The starting design was a nanobody (VHH) directed against a HEPN AbiU2-like domain-containing protein from Haemophilus haemolyticus, possibly a single domain of it. All structures and changes in binding described here were computed, and none was checked by experiment.

Target: MMIINIVPDIPLEKDSDDYKELNNIFSYIIDCATEIQVACKLIEKKDSIFNERESKMYLRRFAINGIILNVYRVNELLQRDGCFSKYFLRYKKDIDSILSKYKEGIENYRNSYLAHSKKKGKNGTGITTPQERYDMVYKAIKDEDDFLNDIINLNSLLLSLAKYFDFIKYPAADS

Starting nanobody: DVQLQASGGGSVQAGGSLRLSCVASQNIDSFIDMGWYRQVPGSQRERVALILLRATGYAGSVEGRFTISRDNAKNSIYLQMNNLKPEDSAVYYCRASRGSSYWGQGTQVTVSS

The two are predicted to dock like this:
Amino acid sequence: MMIINIVPDIPLEKDSDDYKELNNIFSYIIDCATEIQVACKLIEKKDSIFNERESKMYLRRFAINGIILNVYRVNELLQRDGCFSKYFLRYKKDIDSILSKYKEGIENYRNSYLAHSKKKGKNGTGITTPQERYDMVYKAIKDEDDFLNDIINLNSLLLSLAKYFDFIKYPAADS
Amino acid sequence: DVQLQASGGGSVQAGGSLRLSCVASQNIDSFIDMGWYRQVPGSQRERVALILLRATGYAGSVEGRFTISRDNAKNSIYLQMNNLKPEDSAVYYCRASRGSSYWGQGTQVTVSS
């Protein structure tokens, strides 16, 4: 992951309510970013833990599904929170510029594939076919190498933003 | 179609400096993601430096020694490489993205002890 030096757009006081809110948000986002990082490593390994072609394909699909789900969670959370836009607008713009490329595809994939109960397959069975699910993955991520590069950029931002908060902890509630 | 042309590679002794350039055939104002990558034969291409709209980032192995910059008037991005080490020897590629990805040709950097 790349190292990005995080500086807020306006001063953010570490004992403020805004800091507390952002700290809570990024405590969730660091989990998402960590899962994304693991998934990226699983895809990048040349030597799979599996020898069979089909097992390698399912490992990659598992990792891509993990990325898509966590990107969806991060986007949903950051779009809702005005505190993030207030203090970190420059980084929100970078995040949005990356996500704009994939947002529609990820939303459609999440709604259709991961929660397939909402849509019927082509055969009217109420279940998508294997080919339909395969096509949805590649429609969502487009080119895998470009997708992974863009996700690594996004995750470098997320991890660097989360690190801004990791060095500062709230006192315990009894303090 | 956007074409990227990387240049500025060469041979240098350890501790030396080089400046890589990457010139685009079109205006670069619209590119959201630009950067430099390097590759040693037999290894995967590794990310070195990154420019987004606002943020810049570096691999830990080059932070403090390398500086990425852009000059929109010249449709160019640069990599200033200082205090070069033998492990920095690689083919360096520039990349730019605005929906589709575009890659430059490689430029060789060789750092001798």

Residues are numbered sequentially along each chain, without an antibody numbering scheme. The nanobody lay across a helical surface of the target and the neighbouring N-terminal strand. Its CDR2 gathered around target Asp94, while CDR1 and CDR3 met target Ser97, Lys101 and the stretch from Asp146 to Asn153. Framework residues Arg47 and Glu63 rested against target Met2 and Ile3, respectively. Each mutant was made from, and compared with, the best design so far, called the parent sequence.

## Mutant 1: T56F

T56F was predicted to make binding much weaker. Thr56, in CDR2, had only grazed target Ile3 and Ile4, and the mutant could not be placed on the target with confidence. An aromatic ring might seem suited to such hydrophobic neighbours, but it may have crowded the interface or reshaped the loop. Thr56 was retained.

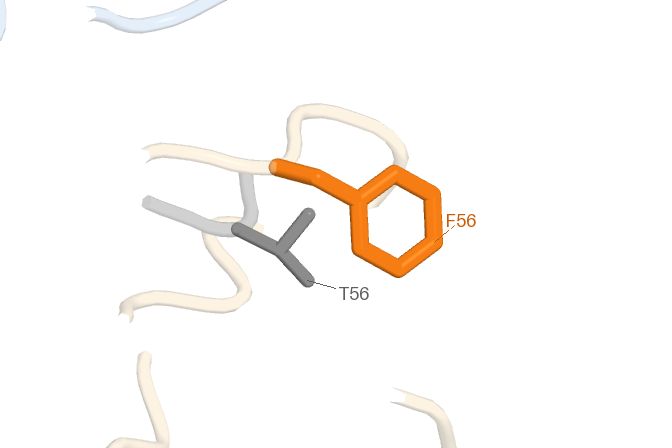
T56F, with no target residue near enough to draw; in the close-ups the old side chain is gray, the new one orange and the target blue. These views use one predicted model apiece and draw its polar contacts as dashes; only those that persist from model to model count as bonds in the text.

## Mutant 2: G57W

G57W left the nanobody a far weaker binder in the model. Gly57 had lightly touched target Met2, Ile3 and Ile4, and with tryptophan no reliable binding mode emerged. The adjacent binder residue, Tyr58, paired its backbone with that of target Ile3, and such a close approach probably left little room for an indole. The glycine stayed.

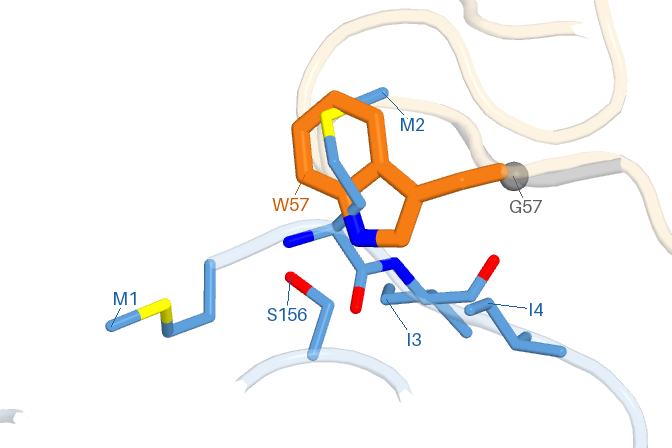
G57W superimposed on the parent's pose, near target Met2, Ile3 and Ile4.

## Mutant 3: D33R

With D33R, the target was expected to be held much more weakly. Asp33, in CDR1, had hydrogen-bonded to target Asn153 while lying close to the like charge of target Asp150. Reversing the charge could in principle have relieved that repulsion, yet the mutant's position became uncertain. Arginine may have been too long for the site, or too near binder Arg95, which already paired with Asp150. Asp33 was kept.

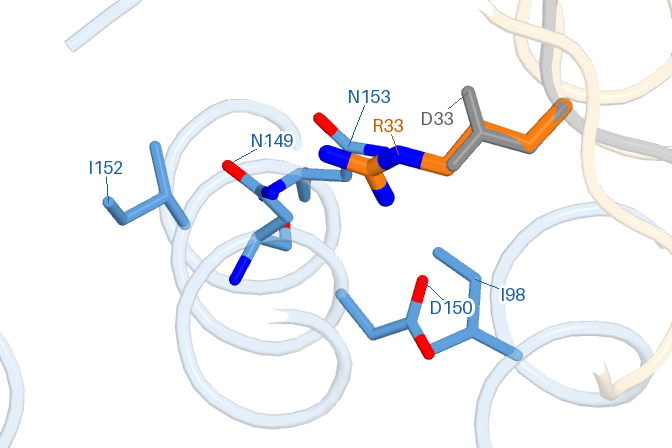
D33R superimposed on the parent's pose, beside target Asp150 and Asn153.

## Mutant 4: G99R

For G99R, the computed outcome relative to the parent sequence was a gain in binding. Gly99, in CDR3, had made a backbone hydrogen bond to target Lys101. Arg99 gave up that bond and came near another positive residue, target Lys142. These contacts did not explain the gain, although replacing a glycine can steady a flexible loop. This mutant became the parent sequence.

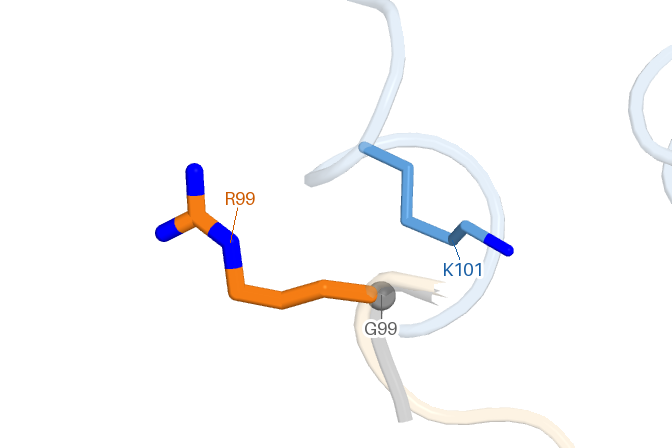
G99R, shown with target Lys101.

## Mutant 5: S97Q

S97Q made for a much worse predicted binder. The nanobody's Ser97, in CDR3, had hydrogen-bonded to target Lys101, whereas the glutamine mutant found no dependable orientation. Both side chains are polar, so the difficulty was perhaps one of reach, with a short hydroxyl fitting where a longer amide could not. The serine remained.

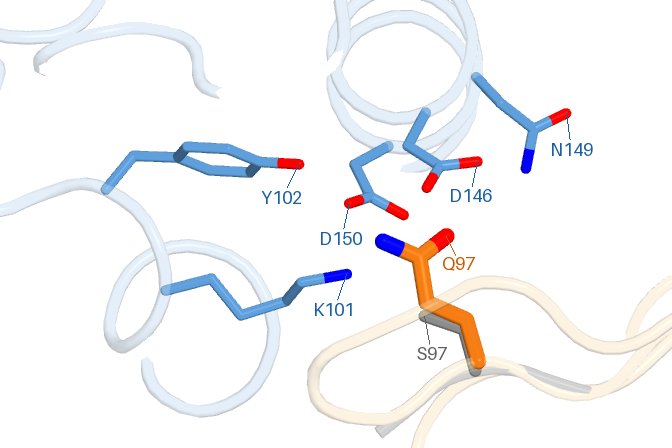
S97Q superimposed on the parent's pose, among target Lys101, Asp146 and Asp150.

## Mutant 6: L53R

Carrying L53R, the nanobody was improved in modelled binding. Leu53, in CDR2, had made a backbone hydrogen bond to target Asp94, while Arg53 merely brushed target Asp94 and Ser97. Binder Arg54 shifted its packing from Asp94 to target Lys93, and binder Arg95 lost a salt bridge to target Asp146. The contacts offered no clear reason for the improvement, though a positive charge near Asp94 may have helped. Arg53 joined Arg99 in the parent sequence.

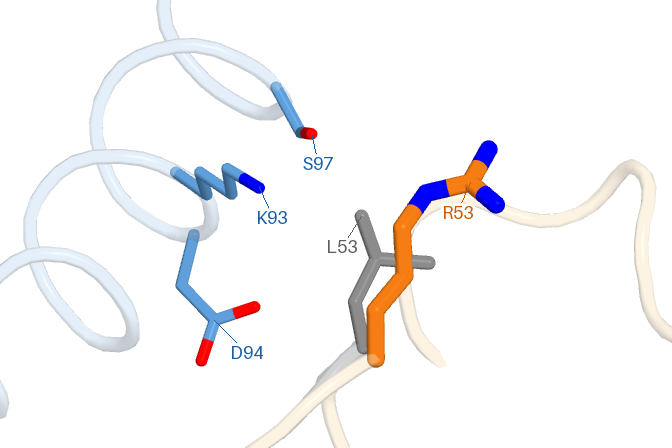
L53R, shown with target Lys93, Asp94 and Ser97.

## Mutant 7: I32Y

I32Y weakened predicted binding. In the parent sequence, Ile32 of CDR1 nestled against target Ser97, Ile98 and Lys101, but tyrosine kept only the contact with Ser97. Binder Leu52 also traded target Leu157 for Ile98. The compact aliphatic side chain apparently fitted this patch of helix better than a long, flat ring, and Ile32 was retained.

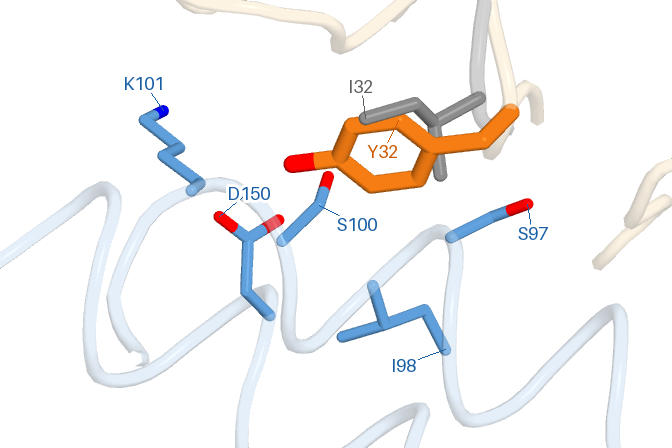
I32Y, facing target Ser97, Ile98 and Lys101.

## Mutant 8: I32L and G57S

Together, I32L and G57S left a far weaker binder by computation. Ile32 had lain against target Ser97, Ile98 and Lys101, and Gly57 had skimmed the target's N-terminal strand. The double mutant yielded no trustworthy complex. Leucine moves a branch point and serine restricts a glycine backbone, so either could have disturbed the fit, and their effects could not be separated. Neither was adopted.

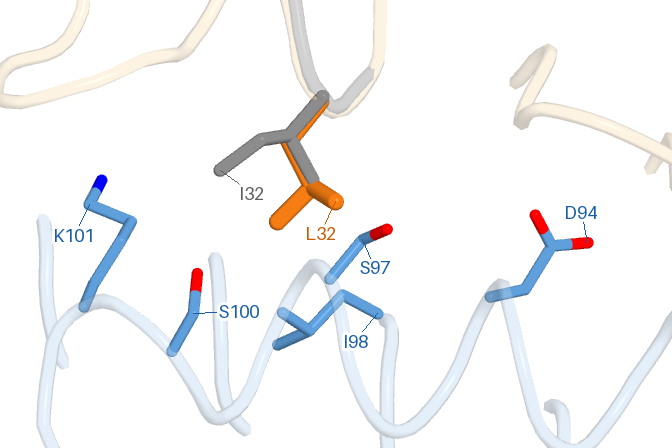
I32L in the double mutant, superimposed on the parent's pose near target Ser97, Ile98 and Lys101.

## Mutant 9: R54I

With R54I in place, the model indicated a looser hold on the target. Arg54, in CDR2, had leaned on target Arg90 and Lys93, despite their positive charges, and made a backbone hydrogen bond to target Asp94. Isoleucine removed the charge conflict but kept only the Arg90 contact, while binder Ser97 gained a hydrogen bond to target Asp150. The β-branched side chain may have drawn the backbone away from Asp94. The parent sequence was unchanged.

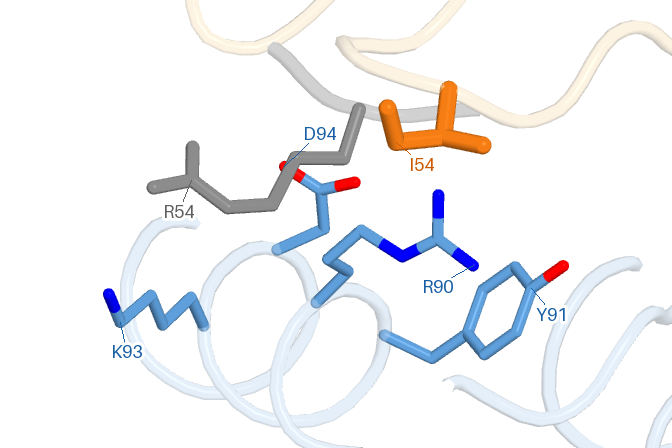
R54I, shown with target Arg90, Lys93 and Asp94.

## Mutant 10: Y58R

The predicted result of Y58R was a large loss of binding. Tyr58, in CDR2, had been joined to target Ile3 by a hydrogen bond between the two backbones, and the mutant could not be positioned reliably. Arginine has the same backbone groups, so the ring may have served to support the local structure, or a charge may have been unwelcome beside this hydrophobic strand. Tyr58 stayed.

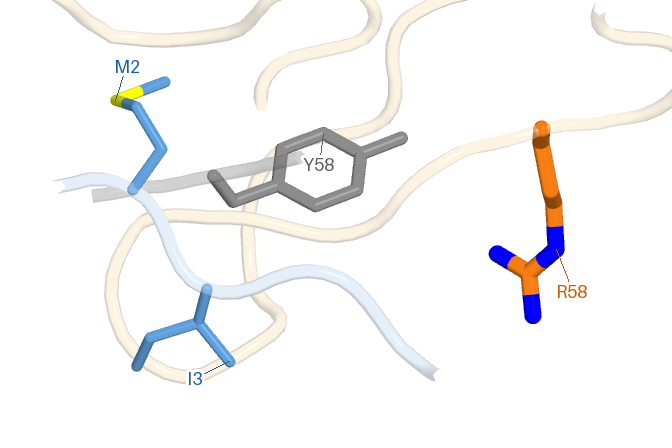
Y58R superimposed on the parent's pose, next to target Met2 and Ile3.

## Mutant 11: A55M

A55M made for a worse binder in the calculation. Ala55, in CDR2, had sat against target Tyr91, with its backbone hydrogen-bonded to target Asp94. Methionine lost that bond but reached target Ile4, Tyr91, Asp94 and Leu157, and binder Arg54 gained a salt bridge to Asp94. Wider contact thus brought no net benefit, possibly because the larger side chain displaced the loop. Alanine was kept.

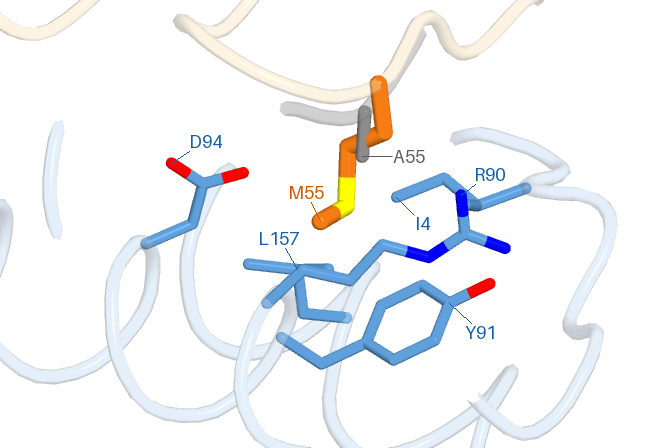
A55M, surrounded by target Ile4, Tyr91, Asp94 and Leu157.

## Mutant 12: R53L and R99S

Carrying R53L and R99S, the nanobody was impaired in predicted binding. The return to Leu53 restored that position's backbone hydrogen bond to target Asp94, and Ser99, like Arg99 in the parent sequence, made only glancing contact with target Lys101. Binder Leu52 lost its contact with target Leu157, and binder Arg54 with target Lys93. The result agreed with the earlier gains from the two arginines but did not apportion the loss between them. Both arginines were retained.

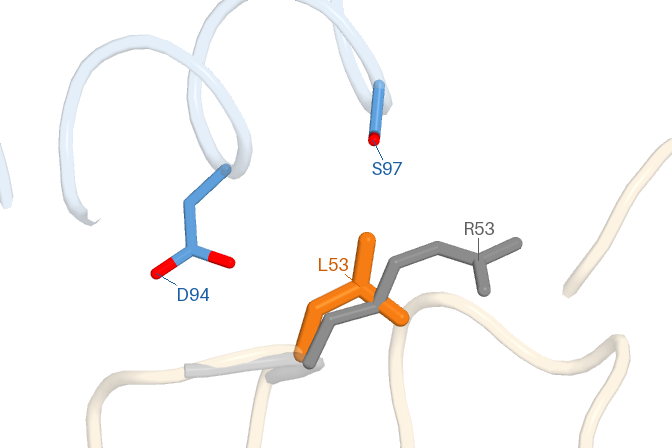
R53L in the double mutant, shown with target Asp94 and Ser97.

## Mutant 13: R54M and R98Y

R54M and R98Y together were computed to make binding stronger. Unlike Arg54, Met54 brought no positive charge near target Lys93, and it rested on target Arg90 and Asp94 while preserving the backbone hydrogen bond to Asp94. In CDR3, Arg98 had made a backbone hydrogen bond to target Lys101, which Tyr98 only grazed. Binder Arg53 gained a hydrogen bond to target Ser97 and binder Ser97 one to target Asp150, while binder Leu52 left target Leu157.

Both substitutions removed a positive charge from the vicinity of a target lysine, a plausible benefit, but neither could be credited alone. Both entered the parent sequence.

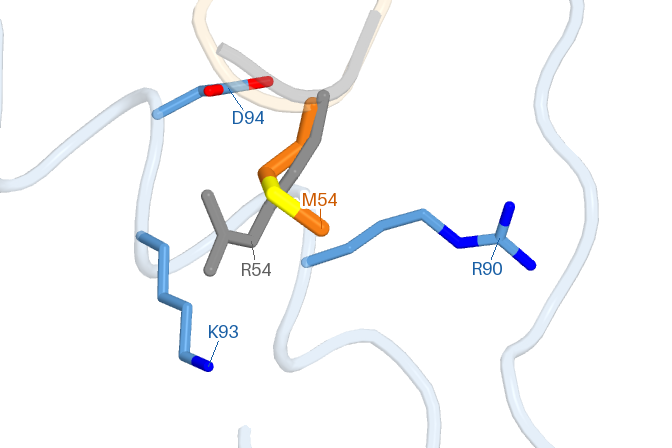
R54M in the double mutant, shown with target Arg90, Lys93 and Asp94.

## Mutant 14: M54S

M54S left the nanobody a stronger predicted binder. Serine gave up methionine's packing against target Asp94 but kept the backbone hydrogen bond to it, along with the contact with target Arg90. In the framework, Gln44 met target Glu44 and Arg47 gained a hydrogen bond to target Ser156. Hydrogen bonds from binder Tyr37 and Arg47 to target Asn149, and from binder Arg53 to target Ser97, were lost.

Position 54 therefore seemed not to need bulk. A small, neutral side chain may have let the backbone reach Asp94 without either the repulsion of arginine or the branching of isoleucine. Ser54 was carried forward.

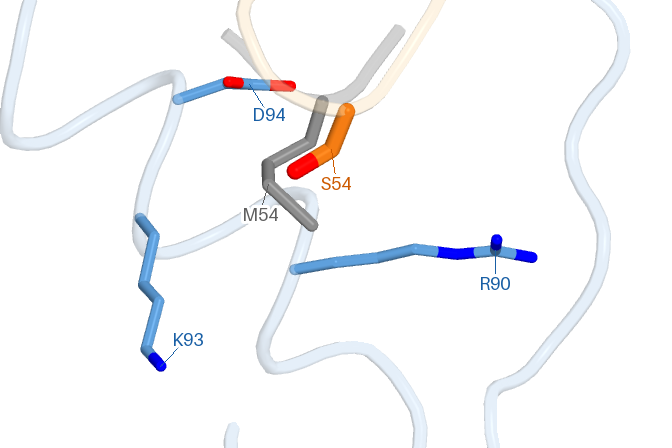
M54S, shown with target Arg90, Lys93 and Asp94.

## Mutant 15: I32Q

Under I32Q, the target was expected to be held more weakly. Of the three target residues that Ile32 had lain against, Ser97, Ile98 and Lys101, glutamine packed only with Ile98, though it hydrogen-bonded to target Lys101 and Asp150. Binder Tyr37 regained its bond to target Asn149. However, binder Arg95 lost its salt bridge to Asp150, and the framework contacts with target Glu44 and Ser156 disappeared. The new polar bonds apparently did not repay the lost packing and ion pair, and Ile32 remained.

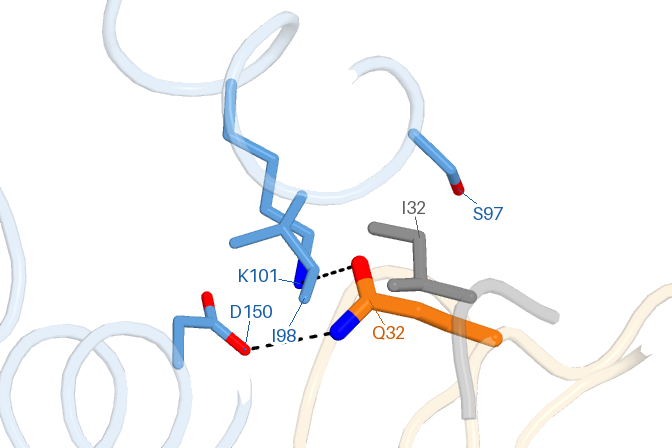
I32Q, shown with target Ser97, Ile98, Lys101 and Asp150.

## The resulting design

The best design was mutant 14, which differed from the start by L53R, R54S, R98Y and G99R. It was predicted to bind far better than the starting nanobody, and its interface was modelled with confidence.

Final nanobody: DVQLQASGGGSVQAGGSLRLSCVASQNIDSFIDMGWYRQVPGSQRERVALILRSATGYAGSVEGRFTISRDNAKNSIYLQMNNLKPEDSAVYYCRASYRSSYWGQGTQVTVSS

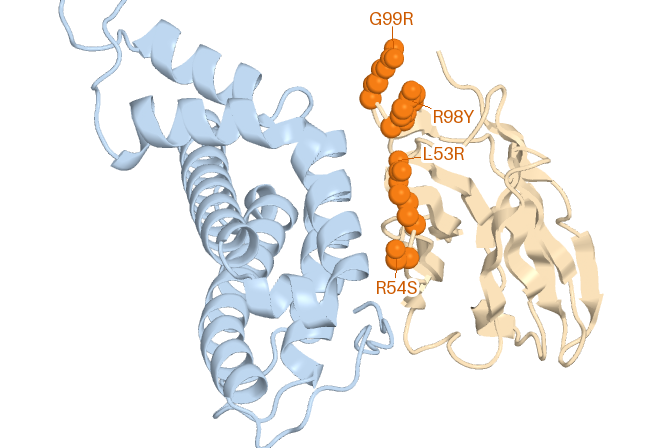
The whole final complex, with the target pale blue, the nanobody pale orange and the side chains that differ from the start as orange spheres.

## What the target asked of a binder

The predictions favored a CDR2 whose backbone could approach the target closely. In the final design, binder Arg53 and Ser54 both made backbone hydrogen bonds to target Asp94, and binder Tyr58 paired with the backbone of target Ile3. Arginine was preferred to leucine at position 53, and a small neutral residue did best at 54. Binder Ala55, Thr56 and Gly57 were better left small, and Tyr58 aromatic.

On the helices, the models favored a compact aliphatic Ile32 against target Ser97, Ile98 and Lys101, and short polar side chains at binder Asp33 and Ser97, which bonded to target Asn153 and Lys101, respectively. Binder Arg95 supplied the salt bridge to target Asp150, and framework Arg47 and Leu50 covered target Met2 and Asn153, although these three binder positions were never varied. Arg99 was favored for reasons the contacts left unclear, and Tyr98 was tested only with a second substitution.

The predictions argued against added bulk beside the target's N-terminal strand, β-branching at position 54, and longer side chains at binder positions 33 and 97. They also discouraged trading the close packing of Ile32 for hydrogen bonds, or assuming that an opposite charge or a wider contact surface would by itself improve binding.